# Fitting a helical minibinder to a bacterial ferredoxin

The binder covers a patch of bacterial ferredoxin formed by two short helical stretches and neighbouring cysteine-bearing loops. Alanines, prolines and valines make up much of this surface, alongside acidic side chains and exposed backbone. The binder has 93 residues and meets the patch with its first two helices.

Target sequence: MAYVIAEPCIGTKDTACADACPVDCIHPKKGEDGNEEAVQLFIDPVECIDCGACVPVCPVSAIYAADDLPDKWAEFQEKNAAHFGR

Starting binder sequence: QHLRLSREEAVELSLRAAKRLKEIYREYDDKEMIRAFQRFWAAIAMGEFKTVEEVRRAYEDLKAELRKQDREASRVMIAHADEMYEELLALNQ

Co-folded model of the target and the binder:
Amino acid sequence: MAYVIAEPCIGTKDTACADACPVDCIHPKKGEDGNEEAVQLFIDPVECIDCGACVPVCPVSAIYAADDLPDKWAEFQEKNAAHFGR
Amino acid sequence: QHLRLSREEAVELSLRAAKRLKEIYREYDDKEMIRAFQRFWAAIAMGEFKTVEEVRRAYEDLKAELRKQDREASRVMIAHADEMYEELLALNQ
């Protein structure tokens, strides 16, 4: 099960979660193409190793394990995957 | 003894662990070891442990798991884990 970045990230795009990811599966980071245009950061569910490191570093608590994702944000699971063409 | 880390301190340790993993292990495609290492620090940052003894037991379990892999990456990861664990203990006195 991967982690998912949900609605609270929209408009914030704090990159601490990307810094915390040991496999570098959270994009777009500062300095990457698309960072300024992106409405949020996204987690690649294929590369995610389920370590949970990104959860406590997010200042707006936008990140959940897929199994814990609130129903109101269910669409974000697909949105994260779609960003990477999954 | 109750674990005495502020949320900010625990988060900082988790971020430092991730930085060390990125610098050392990007050439090693060993996702299980990376997961085990980072899972430990993430659990501390999420408040999953209440006592220093709980942390100590989880830390010994992490090292035992890393040692099963008898690889250069395992030795490097254990050395860095020991350094960070000593810092965690110092923060708790």

All structures and binding effects here come from computation, not experiment. Substituted residues always belong to the binder, and the partners they touch belong to ferredoxin. Each design is made from and compared with the current lead, initially the starting binder.

## Arg7→Lys, Lys22→Phe

This design puts lysine in place of Arg7, which hydrogen-bonds to the target's Pro56 backbone, and phenylalanine in place of Lys22, which bonds to the Asp19 backbone and touches Pro22. Predicted binding is reduced. Phe22 lies against Pro22, Val23 and Asp24, but both hydrogen bonds disappear, a plausible cause.

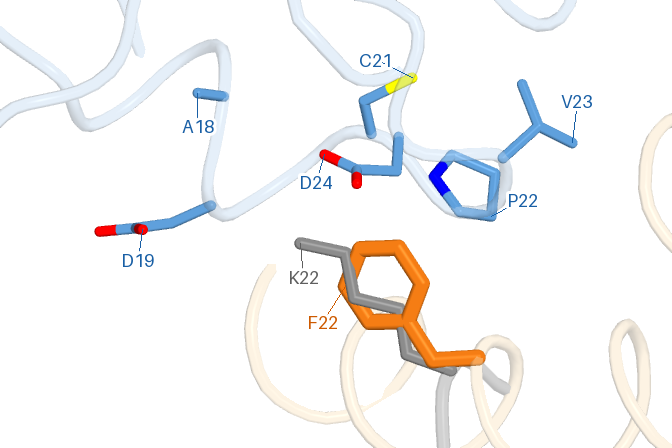
Phenylalanine (orange) in place of Lys22 (gray), with target Asp19, Pro22, Val23 and Asp24 (blue). Here and below, any dashes link polar atoms that lie close in one sampled model; the description keeps to bonds found in a majority of the models.

## Lys31→Arg, Met46→Gln

On helix 2, arginine goes in place of Lys31, which pairs with target Glu47 and touches Ile49, and glutamine in place of Met46, which covers Val55 and Pro56. Predicted binding is essentially unchanged. Backbone hydrogen bonds form to Glu47 and Gly52, perhaps offset by losing Val55.

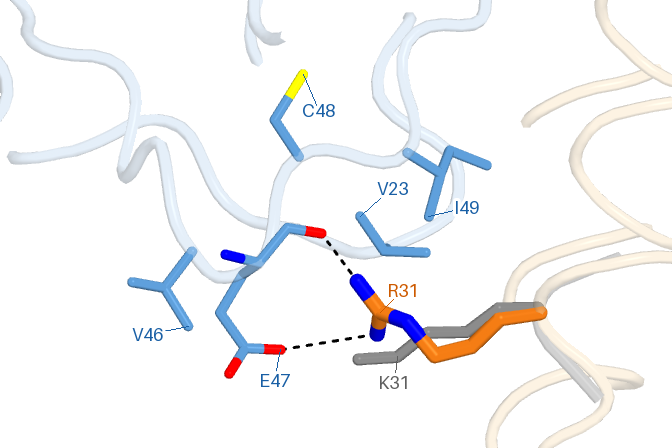
Arginine in place of Lys31, near target Glu47 and Ile49.

## Ala18→Leu

Leucine goes in place of Ala18, which rests on target Ala20 from helix 1. The design is far less likely to bind, by the model, and has no reliable placement. There is probably too little room for leucine.

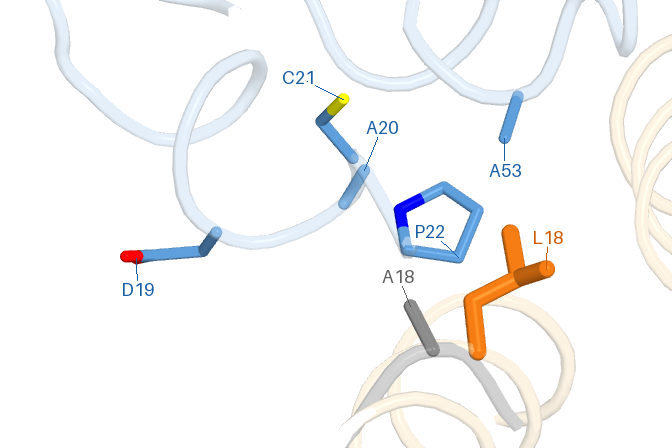
Leucine in place of Ala18, overlaid on the earlier pose near target Ala20 and Pro22.

## Ile34→Phe, Arg35→Tyr

Here phenylalanine stands in place of Ile34, which touches target Pro22 and Ile49, and tyrosine in place of Arg35, which hydrogen-bonds to the Ile49 backbone. The pair is expected to hurt badly. No dependable complex emerges; two adjacent rings may crowd the target's loops.

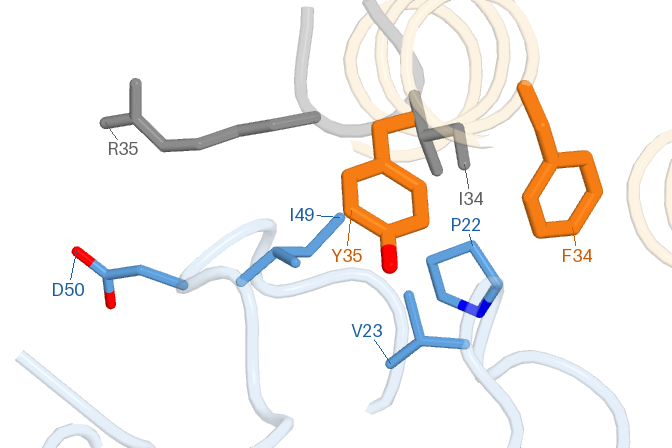
Phenylalanine and tyrosine in place of Ile34 and Arg35, near target Pro22 and Ile49.

## Leu15→Phe, Arg35→Gln

Phenylalanine goes in place of Leu15, which contacts target Asp19, Ala20 and Val57, and glutamine in place of Arg35, beside Ile49. By the score, this is about a tie. Phe15 loses Val57 and Gln35 stops packing against Ile49, but the surviving contacts, including the Ile49 backbone bond, apparently suffice.

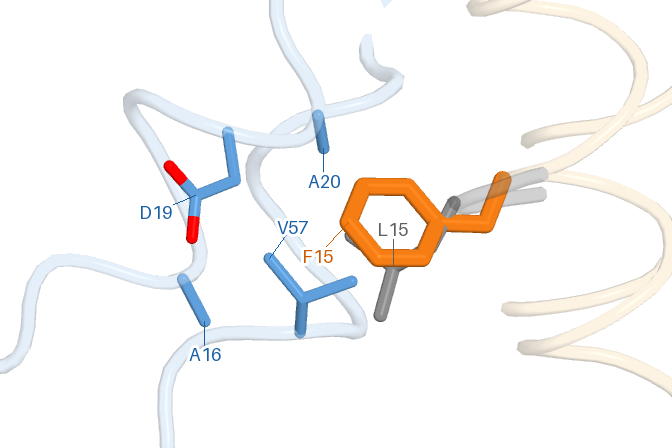
Phenylalanine in place of Leu15, near target Asp19, Ala20 and Val57.

## Val11→Tyr, Arg35→Thr

This design has tyrosine in place of Val11, which meets target Pro56 and Val57, and threonine in place of Arg35, the partner of Ile49. Predicted binding is sharply reduced, and the binder's position is uncertain. Tyrosine may be too large, or threonine too short and unfavourable in a helix.

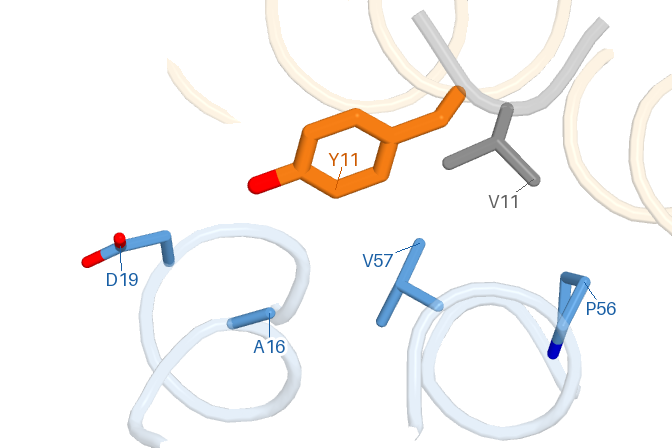
Tyrosine in place of Val11, near target Pro56 and Val57.

## Leu15→Trp, Ala18→Gln

Tryptophan in place of Leu15 and glutamine in place of Ala18 alter two residues touching target Ala20. The result is inferior by the score. Both leave Ala20, Trp15 keeping only Val57 and Gln18 meeting Ala53. Binder Lys22 gains a salt bridge to Asp24 while Arg7 loses its backbone bond, suggesting that helix 1 shifts.

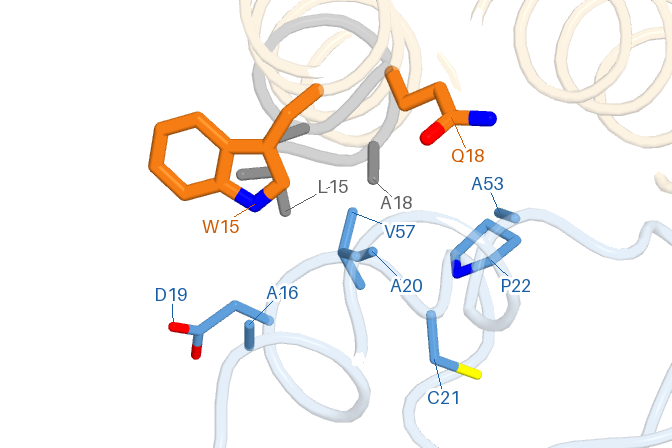
Tryptophan and glutamine in place of Leu15 and Ala18, near target Ala20, Ala53 and Val57.

## Leu21→Tyr, Ala45→Arg

Next comes tyrosine in place of Leu21, which touches target Pro22, with arginine in place of Ala45, which touches Pro56. By the model, binding is much less likely, with no convincing arrangement. Either larger side chain could collide with its rigid proline partner.

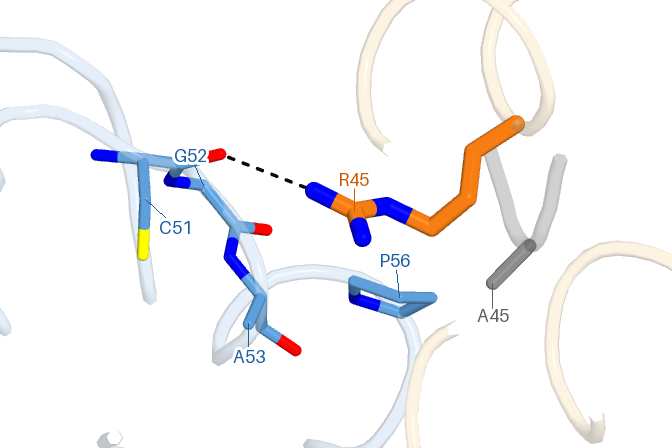
Arginine in place of Ala45, near target Gly52 and Pro56.

## Ser14→Trp

Tryptophan goes in place of Ser14, a helix 1 residue that only grazes target Ala53. The substitution is expected to hurt. The binder cannot be placed with confidence, possibly because the indole exceeds the available space.

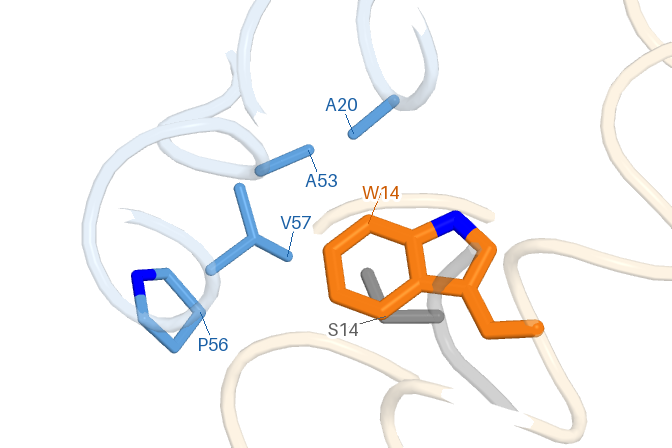
Tryptophan in place of Ser14, near target Ala20, Ala53 and Val57.

## Ser14→Leu, Gln38→Met

Leucine goes in place of Ser14, just within reach of target Ala53, and methionine in place of Gln38, which lies against Pro22, Cys51 and Ala53. Predicted binding is greatly improved, and this becomes the current lead.

Leu14 spans Ala20, Ala53 and Val57, while Met38 keeps glutamine's partners. Binder Val11 loses Pro56, and Leu21 loses Pro22. Leucine probably fills a nonpolar gap, and methionine may avoid the cost of burying a polar amide, but their contributions cannot be separated.

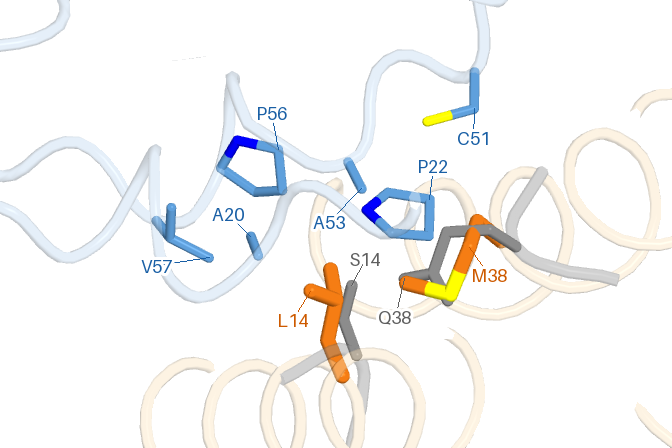
Leucine and methionine in place of Ser14 and Gln38, near target Ala20, Pro22, Cys51 and Ala53.

## Leu14→Tyr, Ala42→Ile

This design puts tyrosine in place of Leu14, over target Ala20, Ala53 and Val57, and isoleucine in place of Ala42, which skims Cys51 through Ala53 and Pro56. It is far inferior by the score. Tyr14 bonds to the Ala53 backbone but leaves Ala20, and Ile42 presses on Gly52, Ala53 and Pro56. Binder Val11 and Met46 lose Val57 and Val55, as though the bulk props the surfaces apart.

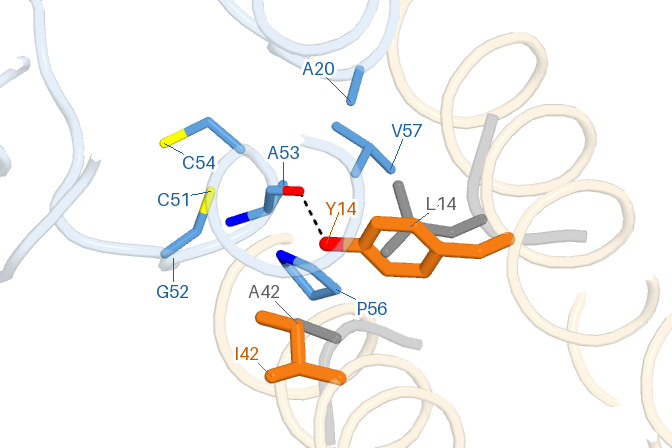
Tyrosine and isoleucine in place of Leu14 and Ala42, near target Gly52, Ala53 and Pro56.

## Ala17→Gly, Lys31→Arg

Glycine goes in place of Ala17, which has no stable target contact, and arginine in place of Lys31, now touching only Ile49. Predicted binding holds about level. Arg31 bonds to the Glu47 backbone while binder Leu14 loses Ala20 and Val57, changes that may cancel.

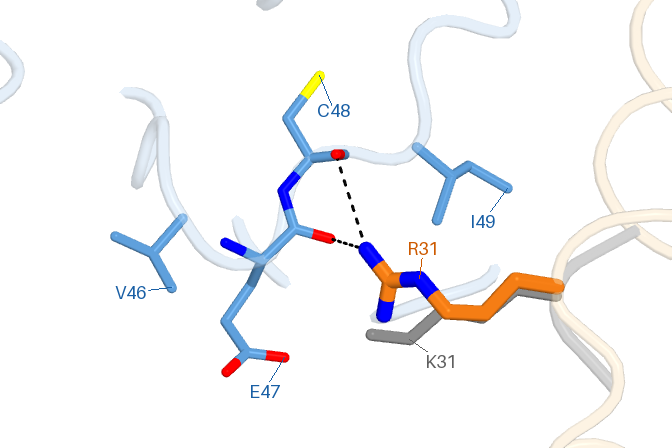
Arginine in place of Lys31, beside target Glu47 and Ile49.

## Tyr25→Met, Ala42→Asn

Here methionine stands in place of Tyr25, which touches target Val23, and asparagine in place of Ala42, which skims the Cys51 loop. The design is about as likely to bind, by the model. Asn42 bonds to the Cys51 and Gly52 backbone, perhaps balancing the lost Val23 contact and thinner packing by binder Leu14 and Met38.

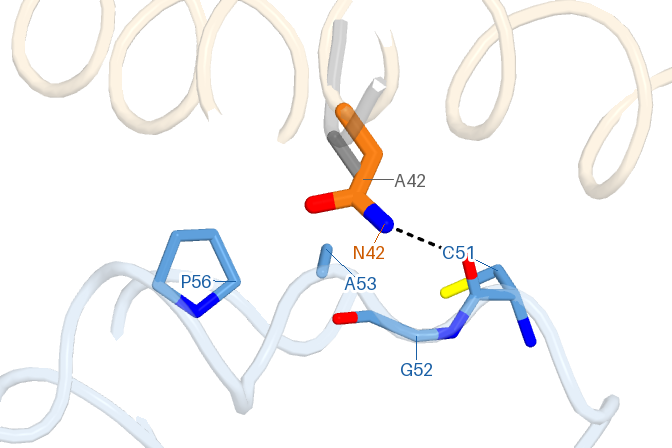
Asparagine in place of Ala42, near target Cys51 and Gly52.

## Ala18→His, Lys22→Tyr

Histidine goes in place of Ala18, over target Ala20, and tyrosine in place of Lys22, which bonds to the backbone of ferredoxin's own Ala18 and Asp19. Predicted binding is reduced. His18 bonds to the Asp19 and Cys21 backbone, but Tyr22 finds no lasting partner and binder Leu14 and Leu15 shed contacts. Those losses seem to outweigh the gains.

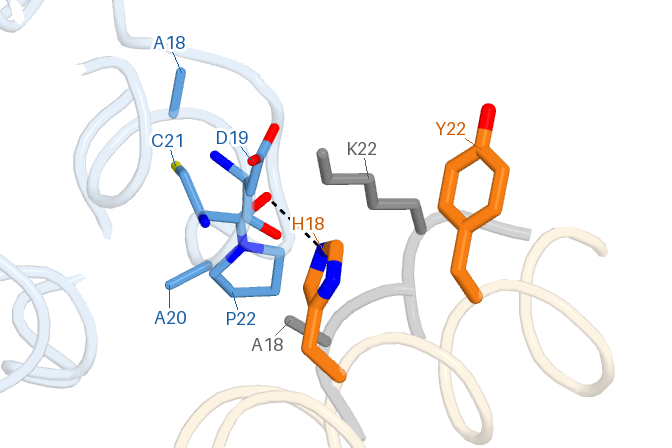
Histidine and tyrosine in place of Ala18 and Lys22, near target Asp19 through Pro22.

## Ala18→Met, Arg35→Leu

This design has methionine in place of Ala18, against target Ala20, and leucine in place of Arg35, which bonds to the Ile49 backbone and touches Cys51. Together they are expected to hurt greatly. Met18 adds Pro22, but binder Leu14 loses Ala20, and Leu35 touches the loop without hydrogen bonding. Crowding, the missing bond or both may be responsible.

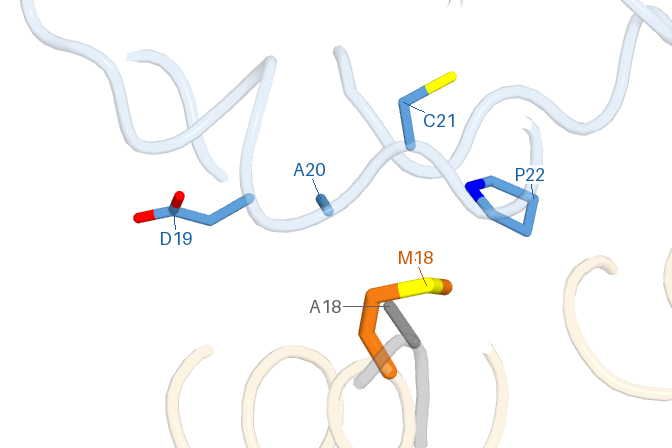
Methionine in place of Ala18, near target Ala20 and Pro22.

## Lys31→Arg

Arginine in place of Lys31, which leans on target Ile49, now appears alone. Predicted binding is effectively unchanged. Arg31 adds a salt bridge and a backbone bond with Glu47, while binder Leu14 loses Ala20. At this edge, competition from water may leave polar contacts worth little.

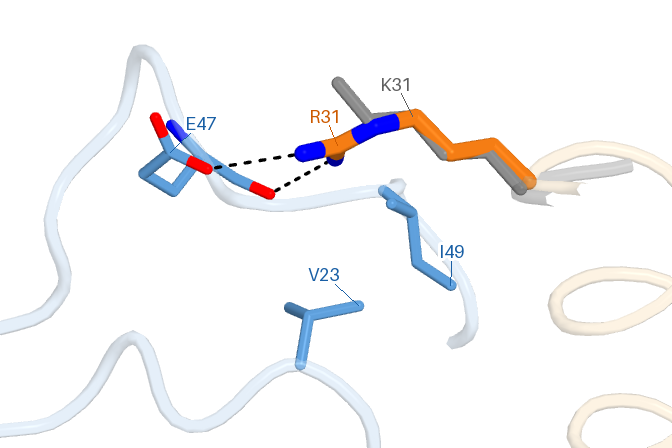
Arginine in place of Lys31, with target Val23, Glu47 and Ile49.

## Lys22→Arg, Tyr85→Phe

Arginine goes in place of Lys22, which bonds to the target's Ala18 and Asp19 backbone, and phenylalanine in place of Tyr85, on helix 4 without steady target contact. The design is superior by the score and becomes the current lead. Arg22 stays against Pro22 and bonds to the Asp19 and Cys21 backbone. Its broad guanidinium may bridge those carbonyls well, although Phe85 could contribute through the fold.

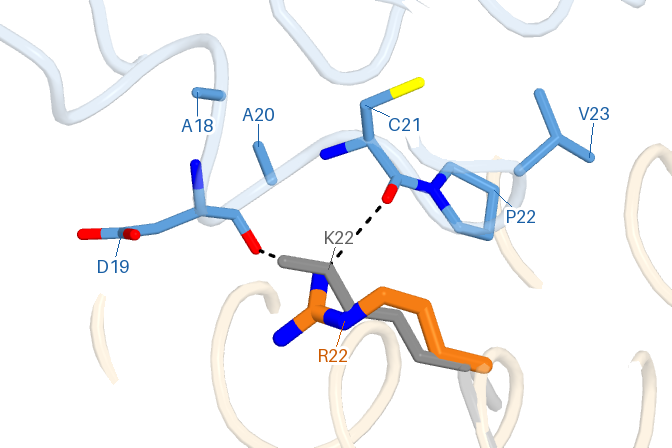
Arginine in place of Lys22, near target Asp19, Cys21 and Pro22.

## Tyr59→Ile

Isoleucine goes in place of Tyr59, on helix 3 with no persistent target partner. Predicted binding is improved, and the substitution is kept. Ile59 has no steady partner either, and binder Ile34 loses Ile49, so the contacts do not explain the gain.

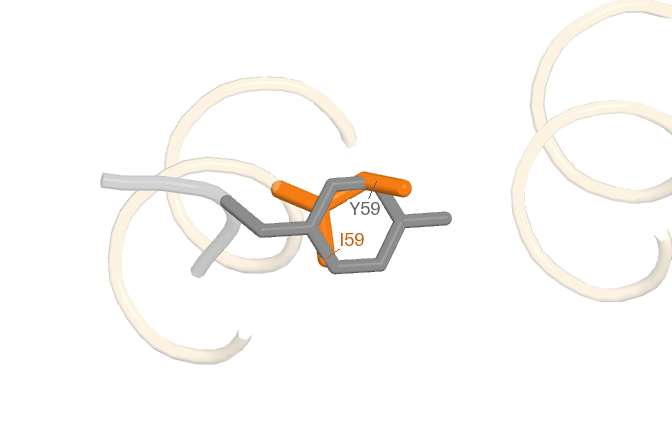
Isoleucine in place of Tyr59, with no target residue close enough to draw.

## What this ferredoxin surface wants

The best design overall carries Leu14, Arg22, Met38, Ile59 and Phe85. Its predicted binding is far better than the starting binder's, and its interface is modelled with confidence.

Final binder sequence: QHLRLSREEAVELLLRAAKRLREIYREYDDKEMIRAFMRFWAAIAMGEFKTVEEVRRAIEDLKAELRKQDREASRVMIAHADEMFEELLALNQ

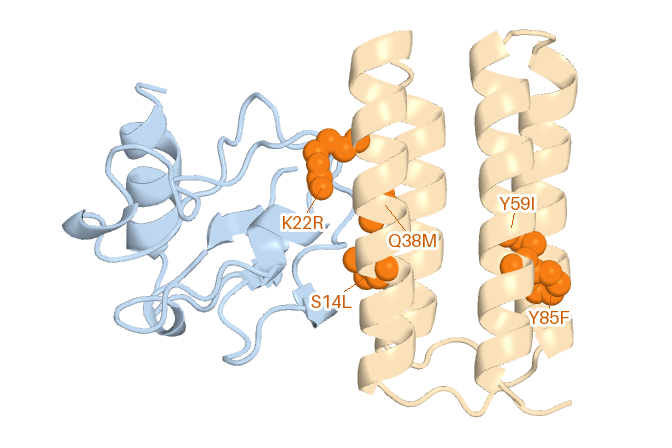
The final complex, with ferredoxin pale blue, the binder pale orange and substituted side chains as orange spheres.

The predictions favor a centre of medium-sized nonpolar side chains: binder Leu14 over target Ala20, Ala53 and Val57, together with Met38 over Pro22, Cys51 and Ala53. The binder's Val11, Leu15, Ile34, Ala45 and Met46 extend that packing, and its Ala18 is best left small.

Around this centre, they favor long hydrogen-bond donors that reach the target's backbone: Arg7 to Pro56, Arg22 to Asp19 and Cys21, Arg35 to Ile49, and Arg39 to Asp50, with which it also forms a salt bridge. Glutamine appears tolerated at binder position 35, while extra polar contacts from positions 31, 42 and 46 bring no net predicted gain in the designs tried.

The main thing to avoid is excess bulk where the surfaces already meet. Every design enlarging binder Ala18 is predicted to bind less well, as is every design with an aromatic ring at 11, 14, 21, 22, 34 or 35, isoleucine at 42 or arginine at 45. Most of these carry two substitutions, so the firmest warnings are against leucine at 18 and tryptophan at 14, each tested alone.